The problem at this site is a mixed surface. Strands and loops of the target present acidic, basic, polar and aromatic side chains close together, along with exposed backbone. A binder has to match charge with charge, cover the aromatic patch, and still satisfy the polar groups in between. The target is the DUF7320 domain-containing protein from Muldoonvirus, and the binder is a nanobody that meets it mainly through CDR2 and CDR3. Every structure and every effect on binding described here was computed by a structure prediction model, not measured, so whether any of these designs binds is unknown.

Target sequence: MITDKSFTIEEFAQKSNQLIQEVVKRMNERNERVTIQVERTGFAQYDIIAQEQGFTYGVTISRQKDGRVTTNRFYGA

Starting nanobody: QVQLQESGGGLVQAGGSLRLSCAASGHTLSDYSMGWFRQAPGKEREFVGAIRASKGFTSYADSVKDRFTISRDNAKNTVYLEMNNLKPEDTAVYYCAASRSPNRFVYHPDDADYWGQGTQVTVSS

Residues are numbered sequentially along each chain, not by an antibody scheme. In the starting model, the binder's CDR2 placed Arg52 in a salt bridge with target Asp47 and Phe57 against target Thr56, Phe74, Tyr75 and Gly76. Thr58 paired backbone to backbone with target Tyr75. From CDR3, Phe105 covered target Phe74, Tyr107 sat on Thr60 and Asn72, and His108 hydrogen-bonded to Ser62 and Gln64. This design was the first incumbent. Each candidate below carried its edits on the incumbent of the moment, and replaced it only if it was predicted to bind better.

The first candidate was R52G/F57H, both in CDR2. It came out far behind in the prediction, and the incumbent stayed. Arg52 had held the salt bridge with target Asp47, and Phe57 had covered the target's aromatic patch; with both changed, the model no longer settled on a reliable placement. A likely reason is that glycine has no side chain with which to answer the aspartate.

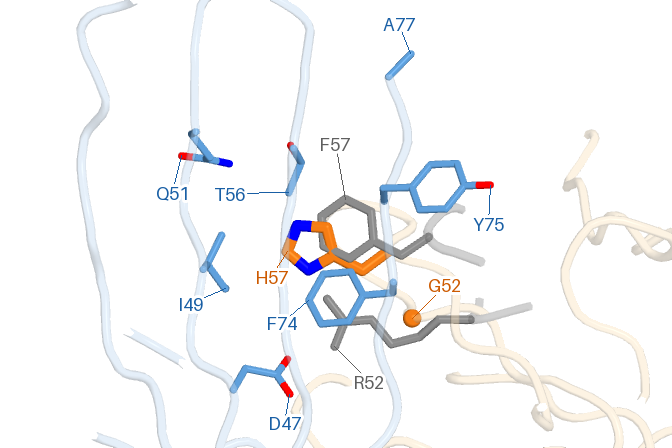
Close-up of R52G/F57H, with the old side chains in gray, the new ones in orange, and target residues including Asp47, Thr56, Phe74 and Tyr75 in blue. Here and below, any dashes link polar atoms that lie close in one sampled model; a bond that most other predictions lack is treated as absent in the text.

T58D/R104F paired an edit in CDR2 with one in CDR3. By the model it was much less likely to bind, so it was not carried forward. Thr58 had offered its backbone to target Tyr75, while Arg104 had only light contact with target Thr41, Gly42, Phe43 and Gln45. Neither new residue could be placed with confidence. Contacts this slight at 104 do not explain so large a loss, and the pair cannot be separated.

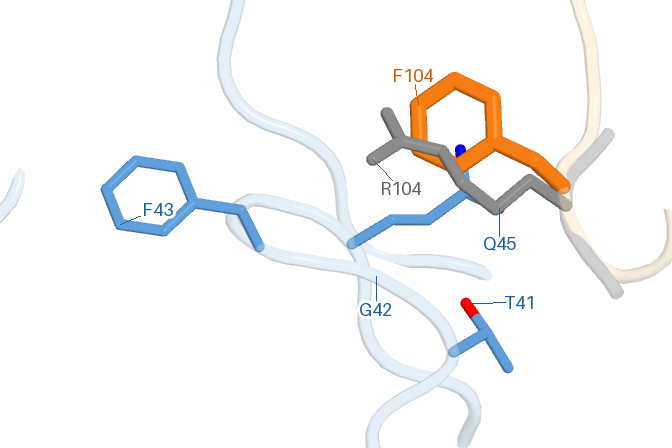
Close-up of R104F near target residues Thr41, Gly42, Phe43 and Gln45.

Next came N103S/D110Y, two edits in CDR3. The result was a large predicted loss, and the incumbent was kept. Asn103 had grazed target Thr41 and Asp47, and Asp110 had rested against target Lys65; the model gave no dependable position for either replacement. Tyrosine removes a negative charge from beside a lysine, which may have contributed.

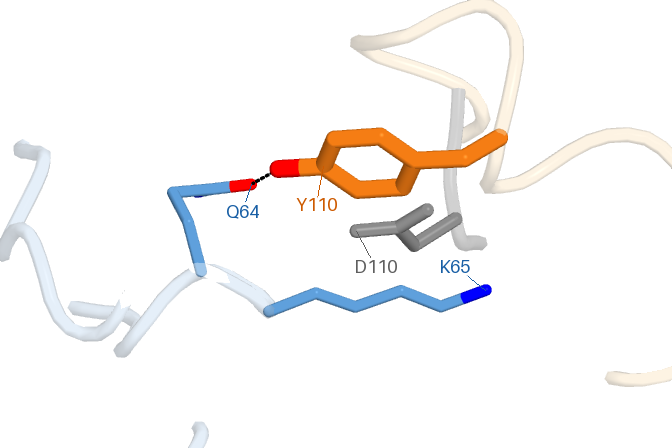
Close-up of D110Y near target residues Gln64 and Lys65.

F57I/R104F returned to two positions already tried. It too was predicted to bind much worse, leaving the incumbent in place. Phe57 had lain across target Thr56, Phe74, Tyr75 and Gly76, and the model lost its certainty about the interface once isoleucine took over. Isoleucine is greasy but not aromatic, so it may be a poor stand-in beside Phe74 and Tyr75, though R104F was present as well.

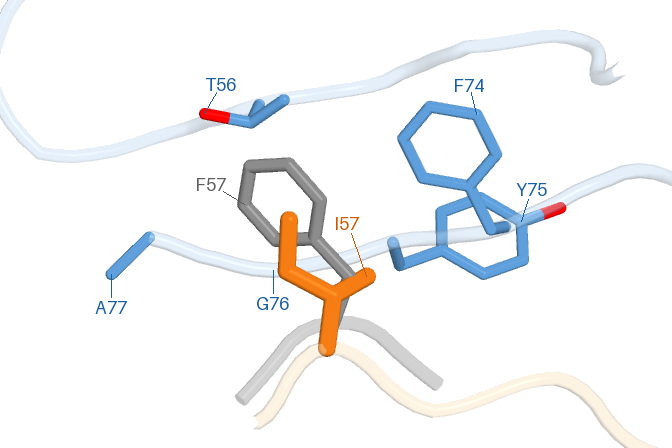
Close-up of F57I near target residues Thr56, Phe74, Tyr75, Gly76 and Ala77.

In S59G/F105M, one edit fell in each loop. The candidate finished far behind the incumbent in the prediction and was dropped. The side chain of Ser59 had hydrogen-bonded to the backbone of target Arg73 while touching Phe74, which Phe105 also covered. No trustworthy arrangement replaced these contacts. Glycine cannot supply a side-chain hydrogen bond, a plausible part of the loss.

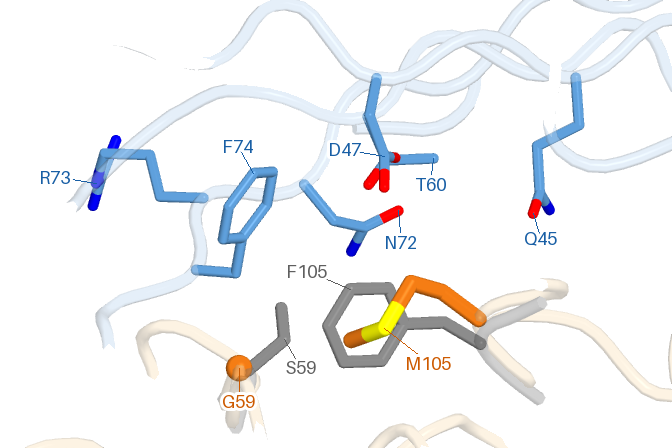
Close-up of S59G/F105M near target residues including Asp47, Arg73 and Phe74.

R104Y/Y107E changed two CDR3 residues. By the model, it was far less likely to bind, and the incumbent carried on. Tyr107 had leaned on target Thr60 and Asn72, with Arg104 lightly touching the Thr41 to Gln45 stretch. The new contacts could not be read with any confidence. Glutamate replaces an aromatic ring with a charge, which probably suits that spot less well.

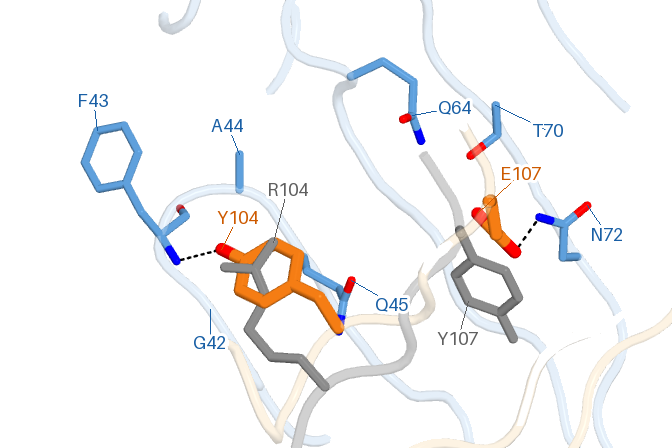
Close-up of R104Y/Y107E near target residues including Phe43, Gln45, Thr70 and Asn72.

The same two positions were edited differently in R104K/Y107W. This was a plain predicted loss, smaller than those before it, and the incumbent remained. Here the interface could be read: Trp107 kept the contacts with target Thr60 and Asn72, Lys104 merely grazed Gln45, and the backbone of Asn103 gained a hydrogen bond to Gln45. Against that, His108 lost both its hydrogen bond to and its packing on target Gln64, and Phe57 came away from Tyr75. Those losses may outweigh the single gain.

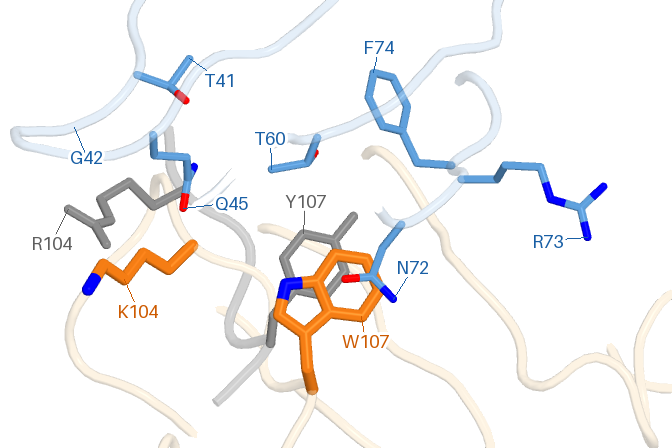
Close-up of R104K/Y107W near target residues including Thr41, Gln45, Thr60 and Asn72.

R104Y/Y107P combined an edit seen before with a proline at 107. A large predicted loss followed, and nothing was carried forward. As with glutamate, the contacts of Tyr107 with target Thr60 and Asn72 had no confident replacement. Proline also lacks an aromatic ring, which may matter here, but R104Y accompanied both candidates.

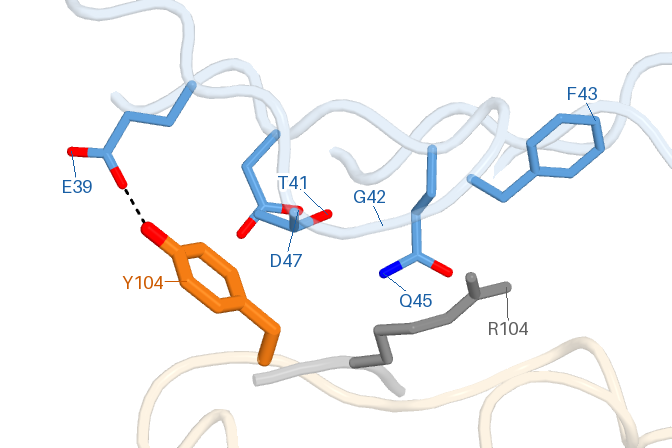
Close-up of R104Y near target residues Glu39, Thr41, Gly42, Phe43, Gln45 and Asp47.

N103L/F105Y put a greasy side chain at 103 and a hydroxyl on the ring at 105. It was predicted to bind much worse than the incumbent, which stayed. Asn103 had brushed target Thr41 and Asp47, and Phe105 had covered Phe74; afterwards the model could not commit to a pose. Leucine has nothing to offer a polar threonine or a charged aspartate, one possible reason.

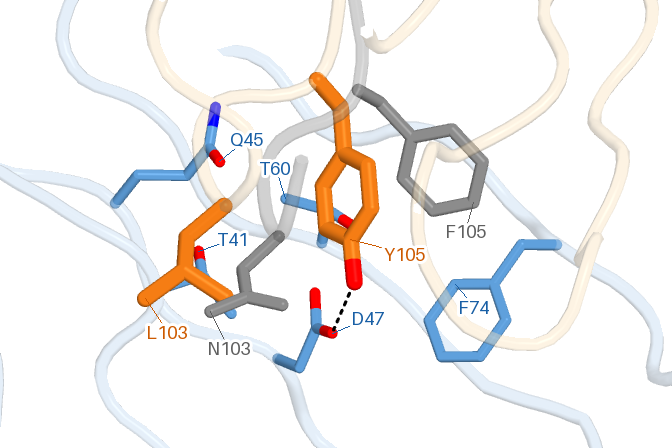
Close-up of N103L/F105Y near target residues Thr41, Gln45, Asp47, Thr60 and Phe74.

With S59Y/N103S, CDR2 received a much larger residue and CDR3 a smaller one. The candidate came out a long way behind in the prediction, so the incumbent held. Ser59 had fitted between two roles, hydrogen-bonding to the backbone of target Arg73 and touching Phe74, and neither could be confirmed for tyrosine. Its extra bulk may have been hard to accommodate.

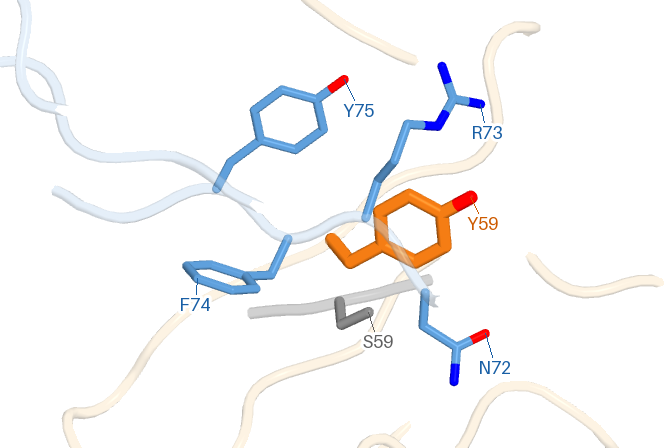
Close-up of S59Y near target residues Asn72, Arg73, Phe74 and Tyr75.

R52Y/R104Q removed two positive charges from the binder. By the model, this made binding far less likely, and the incumbent was retained. Arg52 had been salt-bridged to target Asp47, whereas Arg104 had made only light contacts; no confident interface emerged afterwards. Tyrosine carries no positive charge to pair with the aspartate, which is the simplest explanation to offer.

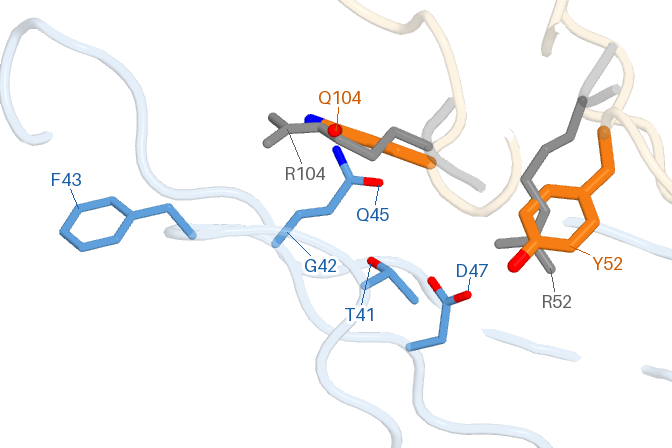
Close-up of R52Y/R104Q near target residues Thr41, Gly42, Phe43, Gln45 and Asp47.

F57R/D110N exchanged an aromatic for a charge in CDR2 and neutralized an acid in CDR3. The outcome was a plain predicted loss, and the edits were left behind. Arg57 did find a salt bridge with target Asp47 and touched Ile49, Phe74 and Ala77, but contact with Thr56, Tyr75 and Gly76 was gone. Asn110 kept only a slight hold on target Lys65, and binder Asp62 lost its salt bridge with target Arg73. New contacts at Thr41, Phe43 and Gln45 evidently did not compensate in the model, perhaps because so much of the older network had been given up.

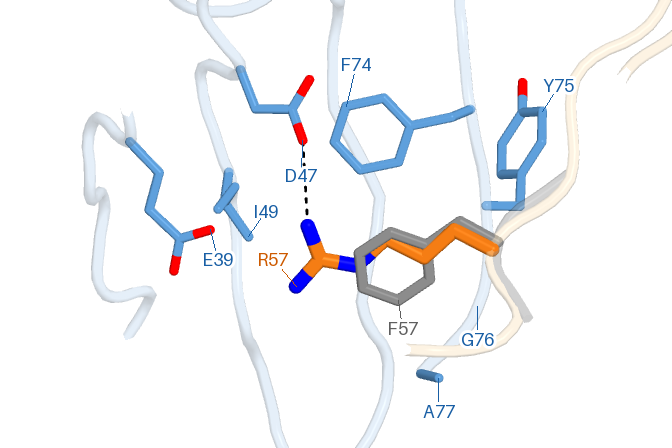
Close-up of F57R near target residues including Asp47, Ile49, Phe74 and Ala77.

T58I/D110E made a greasier CDR2 residue and a longer acid in CDR3. This candidate came out ahead in the prediction and became the new incumbent. Ile58 kept the backbone pairing with target Tyr75. Glu110 still rested on target Lys65, and added packing on Gln64 and a side-chain hydrogen bond to the backbone of Lys65. Glutamate keeps the negative charge and reaches further than aspartate, which may account for the added contacts, though the gain cannot be assigned to either edit alone.

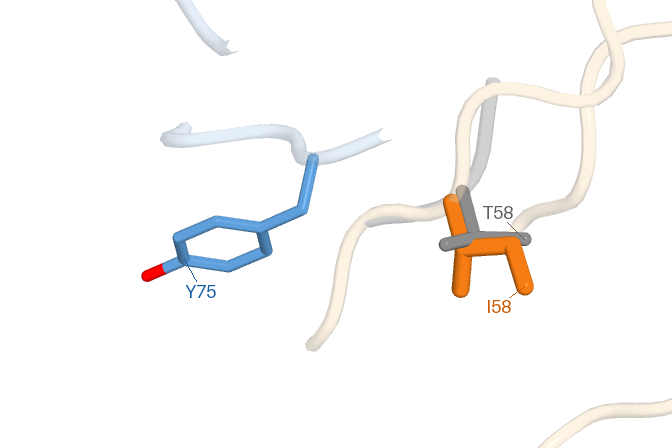
Close-up of T58I near target residue Tyr75.

On that new background, N103I/D111R was tried. It was predicted to bind much worse, and the incumbent with Ile58 and Glu110 stayed. Asn103 had only light contact with target Thr41 and Asp47, and Asp111 had no steady contact at all; the model found no firm placement for the edited loop. Isoleucine, like leucine earlier, is a poor chemical match for a polar and acidic neighborhood, but D111R may equally have contributed.

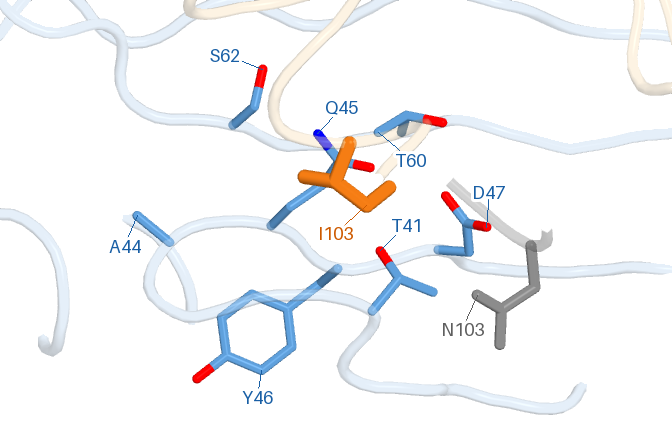
Close-up of N103I, laid onto the earlier design's pose, near target residues including Thr41, Gln45 and Asp47.

I58T/Y107H restored threonine at 58 and put a histidine at 107. The prediction was essentially level with the incumbent, which was therefore kept. Thr58 made the same backbone pairing with target Tyr75. His107 still packed on Thr60 and Asn72 but lost the hydrogen bond Tyr107 had made to Thr60, and His108 lost its bond to Ser62. Arg52 gained a salt bridge with target Glu39, which may have offset these losses.

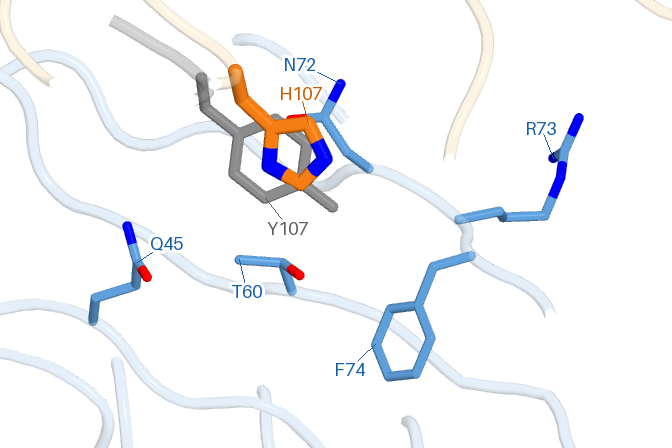
Close-up of Y107H near target residues Gln45, Thr60, Asn72, Arg73 and Phe74.

R104Q/F105S shortened and neutralized two neighboring CDR3 side chains. Again the model saw no real difference, and the incumbent was not replaced. Arg104 had packed on target Thr41, where Gln104 made only light contact. Ser105 gave up the packing on Phe74, but its backbone hydrogen-bonded to Gln45, which Tyr107 now touched too. Contacts of Phe57 and binder Lys65 with target Tyr75 disappeared. The new contacts at Gln45 may have balanced what was lost.

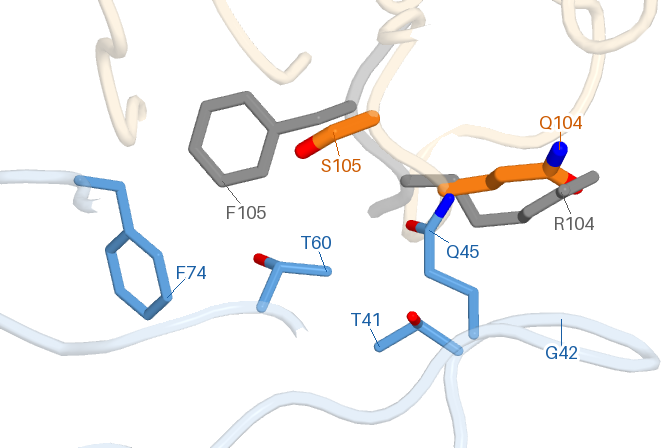
Close-up of R104Q/F105S near target residues Thr41, Gly42, Gln45, Thr60 and Phe74.

S59T/R104N looks conservative on paper. It nevertheless brought a large predicted loss, and the incumbent stood. Thr59 preserved the side-chain hydrogen bond to the backbone of target Arg73 but no longer packed on Phe74. The whole pose shifted: Tyr107 lost its contacts with Thr60 and Phe57 left Tyr75, while Asn103 gained hydrogen bonds to Thr41 and Gln45. The contacts do not show which edit caused the shift.

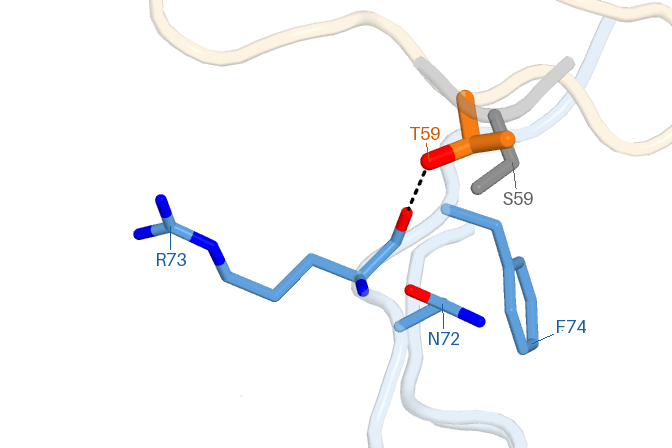
Close-up of S59T near target residues Asn72, Arg73 and Phe74.

S101N/N103R gave CDR3 a longer polar residue and a new positive charge. By the model it was more likely to bind than the incumbent, and it took over that place. Ser101 had made no steady contact; the side chain of Asn101 hydrogen-bonded to the backbone of target Thr41. Arg103 formed a salt bridge with target Glu39 and packed on Thr41. Arg52 also reached Glu39, and Phe105 added a backbone hydrogen bond to Gln45 and contact with Asp47. Phe57 lost Tyr75 and Arg104 lost Thr41. Opposite charges at 103 and Glu39 offer a sensible reason for the gain, shared with S101N.

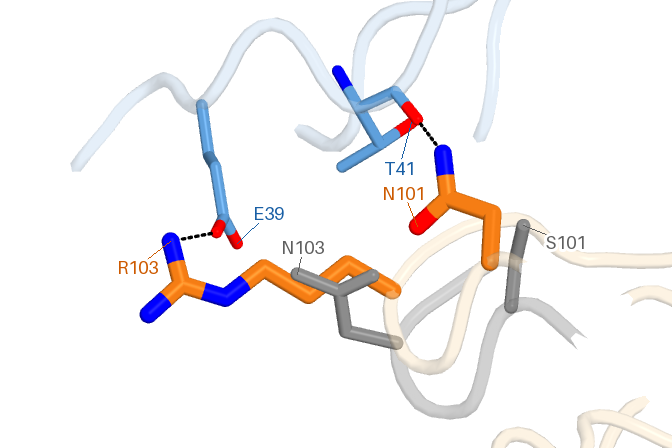
Close-up of S101N/N103R near target residues Glu39 and Thr41.

F57G/Y107N was then tested on this newer incumbent. It was predicted to bind far worse and was not adopted. Phe57 had packed on target Ile49, Thr56, Phe74 and Gly76, and Tyr107 had hydrogen-bonded to Thr60 while covering Asn72. With both rings removed, the model offered no confident pose. The loss of two aromatic surfaces at once is a reasonable explanation.

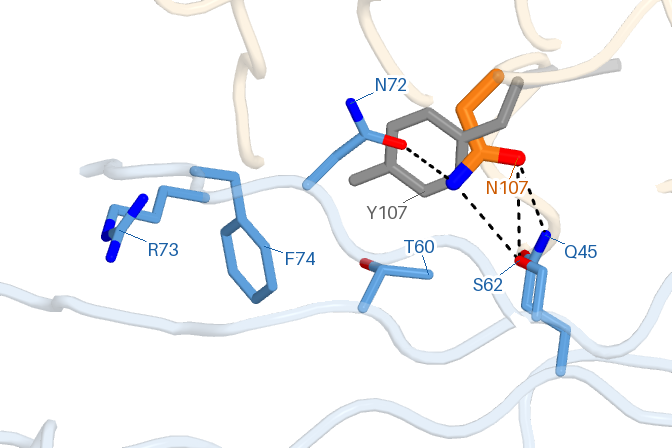
Close-up of Y107N near target residues including Thr60, Ser62, Asn72 and Phe74.

The overall best by prediction was therefore the incumbent carrying T58I, S101N, N103R and D110E relative to the start. The model was moderately confident in its interface.

Final nanobody: QVQLQESGGGLVQAGGSLRLSCAASGHTLSDYSMGWFRQAPGKEREFVGAIRASKGFISYADSVKDRFTISRDNAKNTVYLEMNNLKPEDTAVYYCAASRNPRRFVYHPEDADYWGQGTQVTVSS

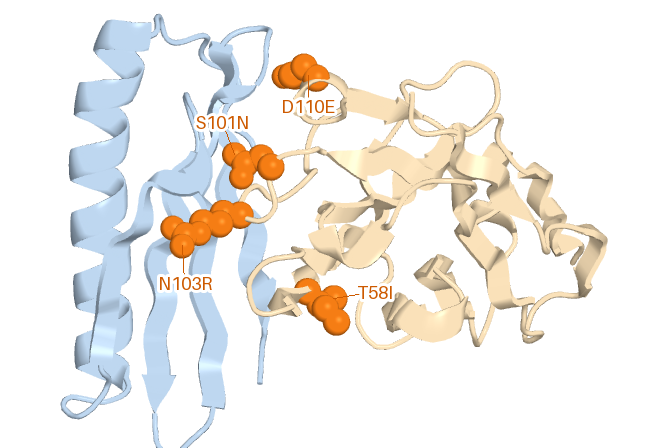
The whole final complex, with the target in pale blue, the binder in pale orange, and the side chains that differ from the start as orange spheres.

What the predictions favor for this target is a positive charge facing its acidic residues. Arg52 pairs with Glu39 and Asp47 in the final model, and Arg103 with Glu39. Glycine or tyrosine at 52, and serine, leucine or isoleucine at 103, appeared only in candidates with large predicted losses, always beside another edit. Position 57 favors phenylalanine over the aromatic patch: histidine, isoleucine, arginine and glycine all came out behind, though never alone. Position 59 favors a small serine that can both hydrogen-bond and touch Phe74, since glycine, threonine and tyrosine all came with large losses.

At 107, an aromatic ring over Thr60 and Asn72 seems preferable. Histidine was tolerated in its pair and tryptophan fell behind in its own, while glutamate, proline and asparagine accompanied large losses. At 110, a glutamate beside Lys65 is the best-supported choice, with tyrosine and asparagine both in weaker candidates. Position 58 mainly supplies backbone pairing: isoleucine and threonine both kept it, but aspartate is best avoided. Positions 104 and 105 are harder to read. Glutamine and serine there were tolerated together, whereas phenylalanine or tyrosine at 104, and methionine or tyrosine at 105, occurred in poor candidates. Asn101 is a promising partner for the Thr41 backbone, but was tested only with Arg103. His108, Asp62 and the binder's Lys65 also touch the target and were never edited, so their importance rests on modelled contacts alone.